# Fitting a nanobody to a TfoX N-terminal domain

How can a binder cover a patch of greasy side chains while accommodating the charges around it? That is the problem posed by this site on a TfoX N-terminal domain-containing protein from an unclassified Devosia, where methionines and phenylalanines lie among lysines and an arginine. Every structure and binding effect described here comes from computation, not measurement.

Target: MTSMIEGTDRLRDILGDDPNIAEKKMFGGVAFMLNGNMLCGYTNKGKLMVRVGKELEAEARKLPGAQDMDFTGKKMGGMLFVDEAALEDDAALNQWIALATKFVGALPPK

Starting nanobody: QVQLVESGGGLVQAGDSLRLSCAASGRTSSLLAVAWFRQAPGKEREFVAAIYIRSGNTYYADSVRGRFTISKDNAKNTVNLRMNSLKSEDTAIYYCAAVLESEDLLFVFEDDFQYWGQGTQVTVSS

Backbone model:
Amino acid sequence: MTSMIEGTDRLRDILGDDPNIAEKKMFGGVAFMLNGNMLCGYTNKGKLMVRVGKELEAEARKLPGAQDMDFTGKKMGGMLFVDEAALEDDAALNQWIALATKFVGALPPK
Amino acid sequence: QVQLVESGGGLVQAGDSLRLSCAASGRTSSLLAVAWFRQAPGKEREFVAAIYIRSGNTYYADSVRGRFTISKDNAKNTVNLRMNSLKSEDTAIYYCAAVLESEDLLFVFEDDFQYWGQGTQVTVSS
């Protein structure tokens, strides 16, 4: 079972000290921003959030653990929760982050 | 557009309770989140509590967790802050703030709030 603190530490390890990545506290969790665009994060309930974009959402949903995001009470296209059970090893987490980076890395910097 | 009016501030003793209310008017069907912030003299404005309107999910600053409760009343279009076990450190002007739904707004951060009330003074004497 992953806490927000543990999940955030895992993301820091994967994302490293990249100067284009910044952490930002949001209401309900912590987000990692790539060039000012939200990339991923963990909620206060220990759920991984990933931004894959609308174009990659169908591909992303083929990965184990993809769940709808209704964090605000409104469905958010291009955003997914990932079930903790699907993130047992770092290879699974890296796969999700790589997909999110593919989309977010192509966005204009903010 | 949205207008926000705070009420319920006043002078109370340490250990007392107080209830602030934020009345929203205008385009209230588009509200994404409402939050309370506060600013003490000589300090920067700080986050206190927030609620996502659709989900009802609530969030609190560590300094008020367990003492303050944010809630919404859909019938009255109000968001309330019940403040229990007040301390002198809670003395501040309390501001209600709101952010509207938009297709570009994925999550709410403290710097996303667009609409602000005029504030209501809370003074806690020891």

Numbering runs sequentially along each chain, without an antibody scheme. All changes are in the binder, and each variant is compared with the working design, the best one so far.

## CDR2 and the middle of CDR3

Problem: What does Y52H do in CDR2?

Solution: The modelled interface holds steady, so the starting sequence remains the working design. Tyr52 touches target Phe27, Phe71 and Thr72 and hydrogen-bonds to the Phe27 backbone. The smaller histidine keeps only Thr72, suggesting that the other contacts are dispensable here.

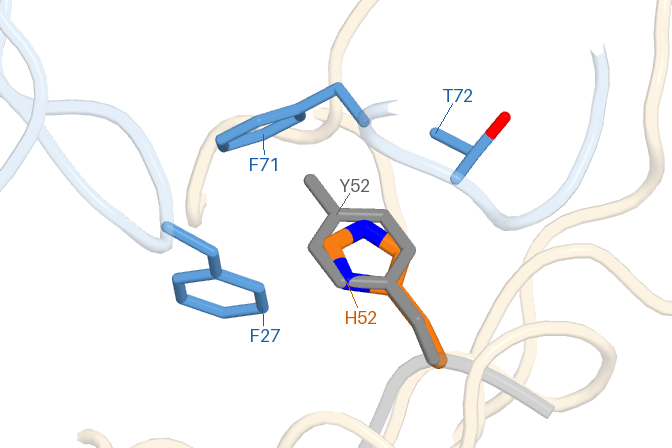
Y52H near target Phe27, Phe71 and Thr72, with the old side chain gray, the new one orange and target residues blue. Dashes in these pictures mark polar contacts in a single prediction; only those that persist from model to model count as bonds in the text.

Problem: How does L105T fare in CDR3?

Solution: The modelled interface is essentially unchanged, and leucine stays. Leu105 has no lasting contact to lose, and threonine only grazes target Met76.

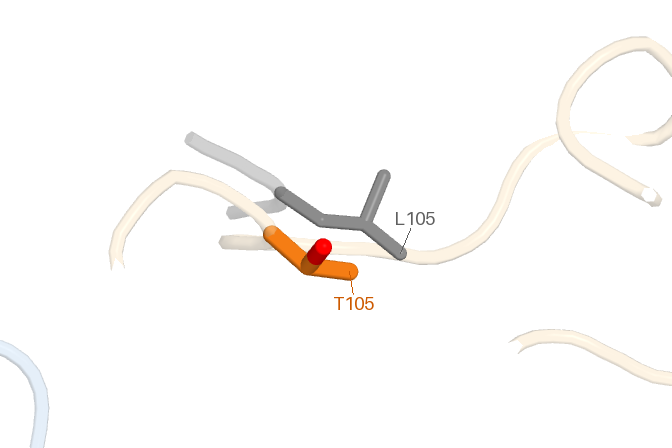
L105T, with no target residue close enough to be drawn.

Problem: What follows from Y59A in CDR2?

Solution: The modelled interface neither improves nor deteriorates, and the change is set aside. Tyr59 lies against target Phe27 and Gly28. Alanine still reaches Phe27, while binder Asn57 gains contact with target Phe71, so the ring seems optional.

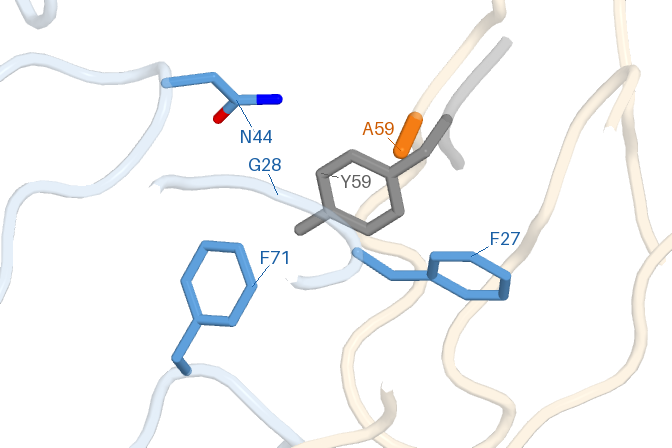
Y59A with target Phe27, Gly28, Asn44 and Phe71.

Problem: What happens with F107P in CDR3?

Solution: The modelled interface improves greatly, and this becomes the working design. Phe107 sits among target Met26, Met38, Met49, Met69, Phe71 and Met79. Proline gives up Met49 and Met69 but adds Met76, and binder Leu105 now meets target Lys74 and Met76. Binder Tyr52 loses its hydrogen bond to target Phe27. Proline's compact, nonpolar ring restricts the backbone, so it may hold the loop in a shape that suits this hydrophobic patch.

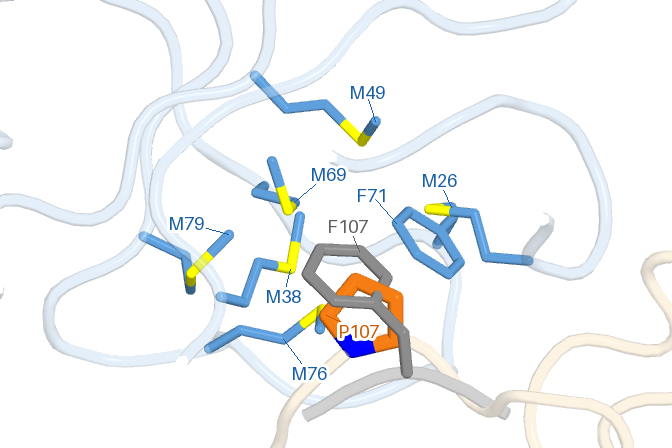
F107P among target Met26, Met38, Met49, Met69, Phe71, Met76 and Met79.

Problem: What is the effect of L106F, next door?

Solution: The modelled interface deteriorates, so Leu106 is retained. Both side chains rest against target Arg51 and Met79. The contacts do not explain the loss, though a flat ring may fit less comfortably than leucine.

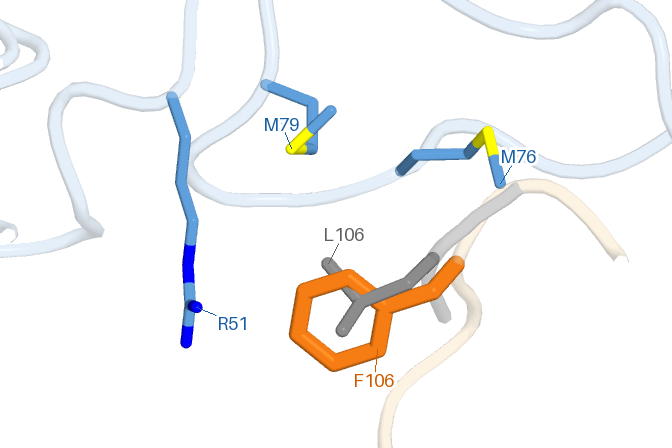
L106F beside target Arg51, Met76 and Met79.

## The flanks of CDR3

Problem: How does the design respond to E101P, early in CDR3?

Solution: This change makes the modelled interface deteriorate and is dropped. Glu101, initially salt-bridged to target Lys74, only brushes it in the working design. Proline makes no stable contact, and binder Leu105 loses target Met76. A backbone constraint here may disturb the loop farther along.

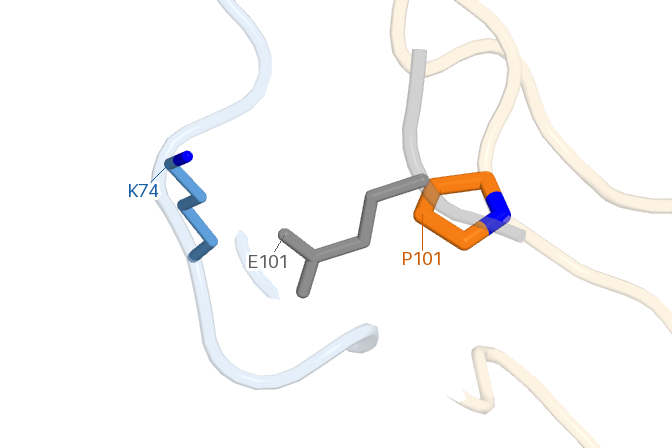
E101P near target Lys74.

Problem: What comes of L105D+F113L, both in CDR3?

Solution: The modelled interface improves, and both changes join the working design. Leu105 touches target Lys74 and Met76; aspartate keeps Met76 and forms a salt bridge with the positively charged Lys74. Leu113 touches target Phe27, as phenylalanine does. Binder Glu110 also gains a backbone hydrogen bond with target Lys25, and binder Phe109 reaches target Met38. Neither change can be credited alone.

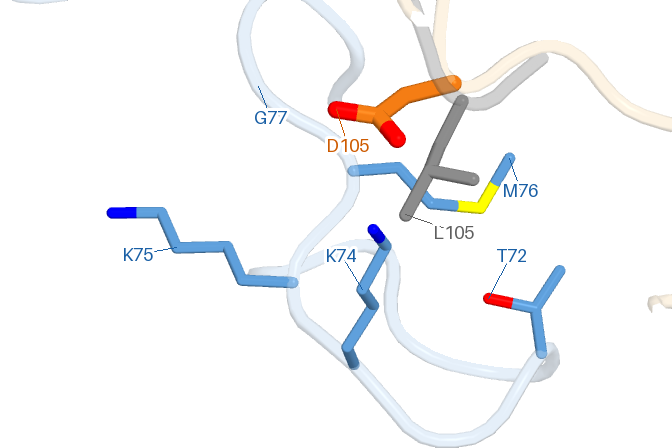
L105D with target Thr72, Lys74, Lys75, Met76 and Gly77.

## Along the target's backbone

Problem: What does N57W+E110W do across CDR2 and CDR3?

Solution: The modelled interface deteriorates sharply, and neither change is kept. Asn57 hydrogen-bonds to the backbone of target Phe71, whereas tryptophan merely leans on that residue. Trp110 preserves glutamate's contacts with target Lys25 and Phe27 and adds Met26. The lost bond, added bulk or missing negative charge could each contribute.

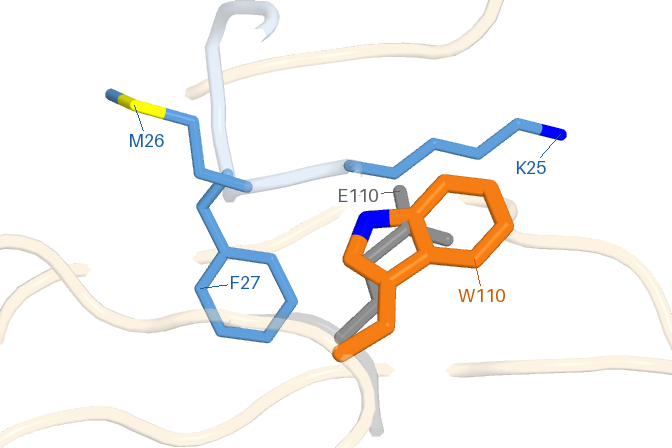
E110W beside target Lys25, Met26 and Phe27.

Problem: And S55N+L106G, in the same two loops?

Solution: Here the modelled interface deteriorates severely, and the pair is discarded. Ser55 hydrogen-bonds to the target Phe71 backbone and touches Thr72; asparagine shifts to the Asp70 backbone and Gly73. Glycine loses leucine's contact with target Arg51 and only skims Thr72 and Met76. Its flexibility may also loosen CDR3.

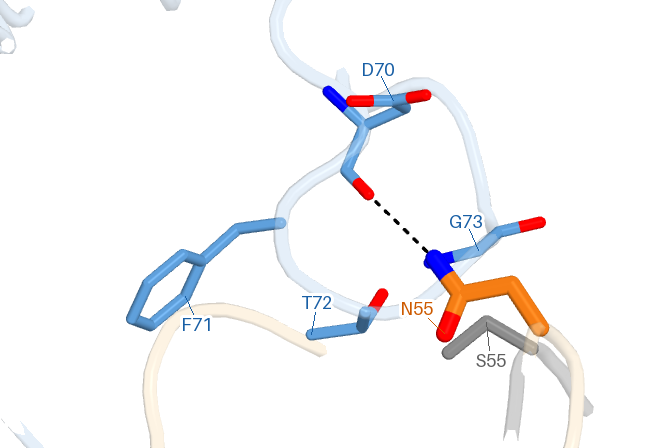
S55N with target Asp70, Phe71, Thr72 and Gly73.

Problem: How does S55N+Y59F, entirely within CDR2, compare?

Solution: The modelled interface stays about level, leaving the working design as it is. Asn55 again gives up serine's bond to target Phe71 and touches Gly73. Phe59 keeps tyrosine's contacts with target Phe27 and Gly28 and adds Phe71. Since S55N is tolerated here, L106G is the likelier cause of the previous loss, although Phe59 could be compensating.

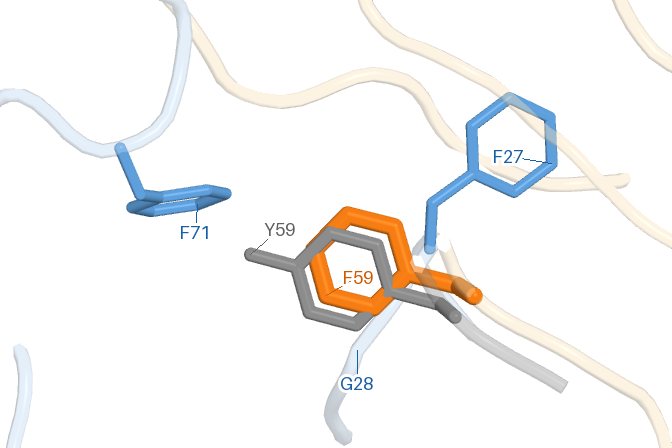
Y59F near target Phe27, Gly28 and Phe71.

## The target's strands and neighbouring loops

Problem: What results from Y52N+F109L, in CDR2 and CDR3?

Solution: The modelled interface deteriorates, and both changes are left behind. Asn52 loses tyrosine's contacts with target Phe27 and Phe71 and scarcely reaches Thr72. Binder Ser55 and Asn57 also lose their bonds to the Phe71 backbone. Phe109 spans target Lys24, Met26, Ala31, Met33 and Met38, while leucine misses Ala31. Either change could be responsible.

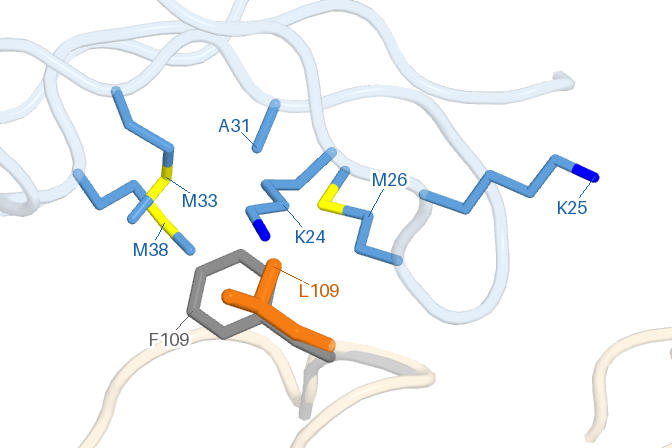
F109L among target Lys24, Lys25, Met26, Ala31, Met33 and Met38.

Problem: What about Y52F+F109L?

Solution: Once more the modelled interface deteriorates, so the working design stands. Phe52 keeps tyrosine's target partners, but Leu109 misses target Met26 and Ala31. Suspicion falls on the shared F109L, which may cover the methionines less well than a broad ring, though it is not tested alone.

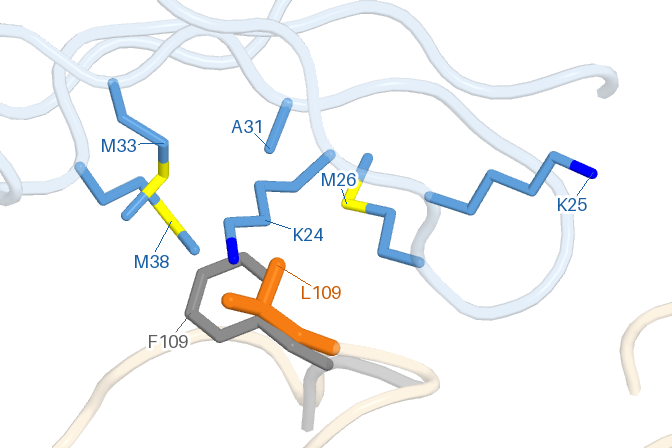
F109L, from the variant with Y52F, near target Lys24, Lys25, Met26, Ala31, Met33 and Met38.

## CDR3 among lysines and methionines

Problem: What does D105S do?

Solution: Little changes in the modelled interface, and Asp105 stays. Serine keeps the contact with target Met76 but loses the salt bridge to Lys74. That bridge alone is therefore unlikely to explain the gain from L105D+F113L.

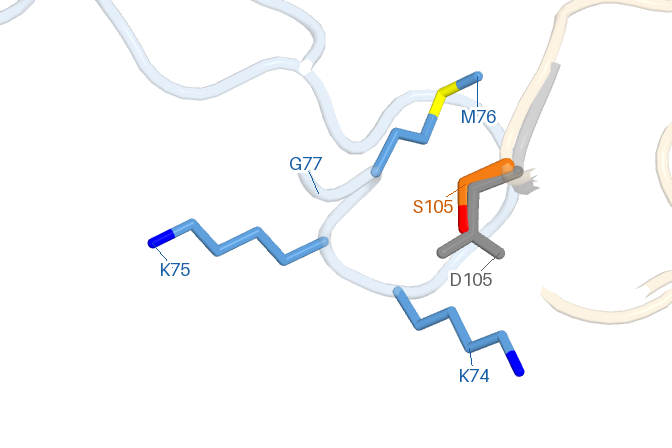
D105S with target Lys74, Lys75, Met76 and Gly77.

Problem: How does D105M+P107Y turn out?

Solution: The modelled interface deteriorates greatly, and the pair is not adopted. Met105 loses the bridge to target Lys74 and only grazes Met76. Of proline's target partners Met26, Met38, Phe71 and Met76, Tyr107 retains just Met38. Position 105 has tolerated several side chains, while proline has already outperformed an aromatic at 107, so P107Y is the more probable cause.

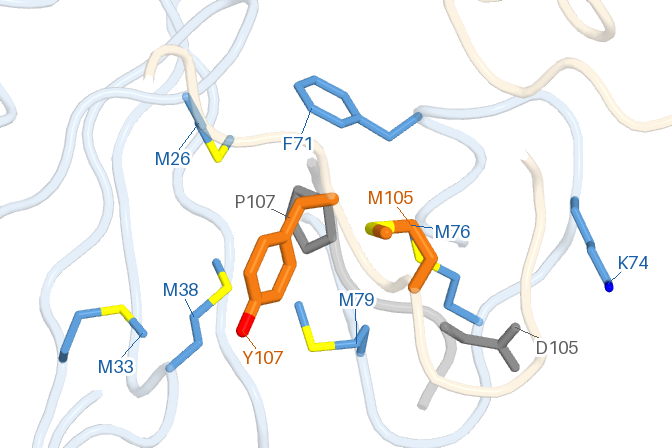
P107Y and D105M with target Met26, Met33, Met38, Phe71, Lys74, Met76 and Met79.

Problem: What is the outcome of D111G?

Solution: The modelled interface is much the same, and aspartate is kept. Glycine loses the salt bridge to target Lys24, but binder Asp112 takes it over, which may mask the loss.

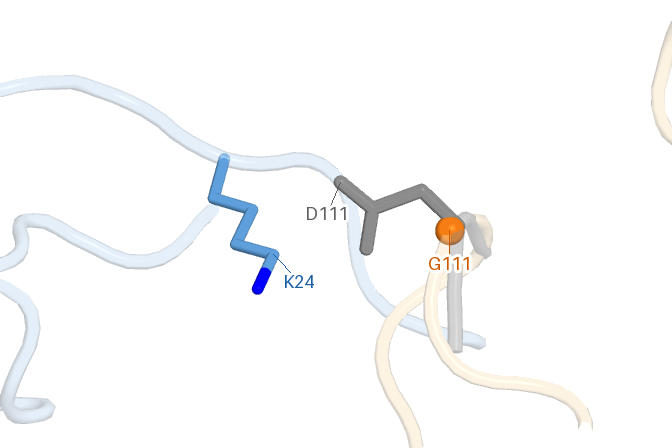
D111G near target Lys24.

Problem: What happens with F109G?

Solution: The modelled interface deteriorates, and Phe109 remains. Glycine abandons the patch around target Met33 and Met38, making only glancing contact with Lys25, Met26 and Phe27. Binder Glu110 loses its backbone bond to target Lys25. New salt bridges, from binder Asp104 to target Arg51 and binder Asp112 to target Lys24, apparently cannot replace the ring.

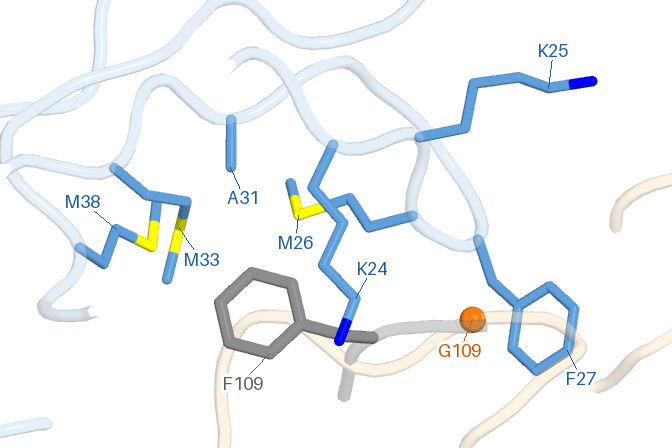
F109G with target Lys24, Lys25, Met26, Phe27, Ala31, Met33 and Met38.

Problem: What does L106P+F109A bring?

Solution: A large deterioration of the modelled interface follows, and neither change is carried forward. Pro106 loses target Arg51 and just brushes Met38 and Met76. Ala109 trades the ring's broad coverage for faint contact with target Lys24, Lys25 and Met26. The loss exceeds that from F109G, hinting that L106P adds a cost.

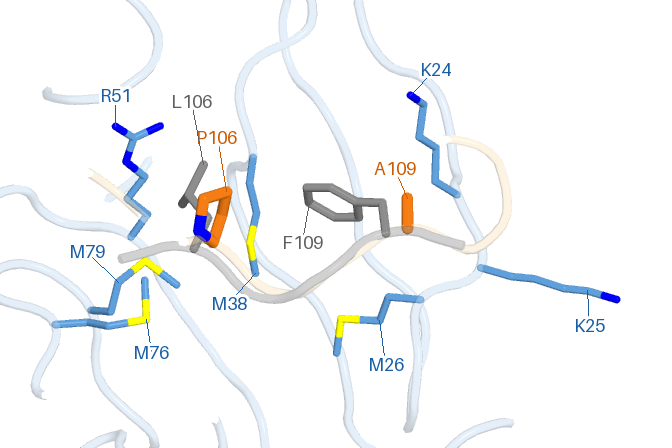
F109A and L106P with target Lys24, Lys25, Met26, Met38, Arg51, Met76 and Met79.

## What this target wants

The best design carries L105D+F107P+F113L. Its modelled interface is greatly improved over the start and is predicted with confidence.

Final nanobody: QVQLVESGGGLVQAGDSLRLSCAASGRTSSLLAVAWFRQAPGKEREFVAAIYIRSGNTYYADSVRGRFTISKDNAKNTVNLRMNSLKSEDTAIYYCAAVLESEDDLPVFEDDLQYWGQGTQVTVSS

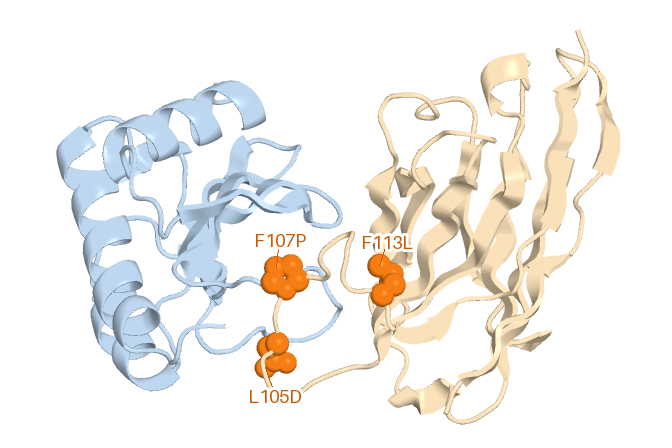
The final complex, with the target pale blue, the binder pale orange and side chains that differ from the start as orange spheres.

The predictions favor a CDR3 with compact, rigid Pro107 against target Met26, Met38, Phe71 and Met76, aromatic Phe109 across Met26, Ala31, Met33 and Met38, and aliphatic Leu106 beside Arg51. Binder Val108 and Glu110 form backbone hydrogen bonds with target Phe27 and Lys25, while side chains from all three binder loops and the framework surround Phe27.

The edges appear more forgiving. Binder positions 52, 59, 105 and 111 each accept a smaller side chain, and the salt bridges from Asp105 and Asp111 can each be given up at little predicted cost.

The predictions argue against aromatics at binder positions 106 and 107, proline at 101 and shrinking Phe109. On the weaker evidence of paired changes, they also discourage glycine or proline at 106 and tryptophans at 57 and 110 together.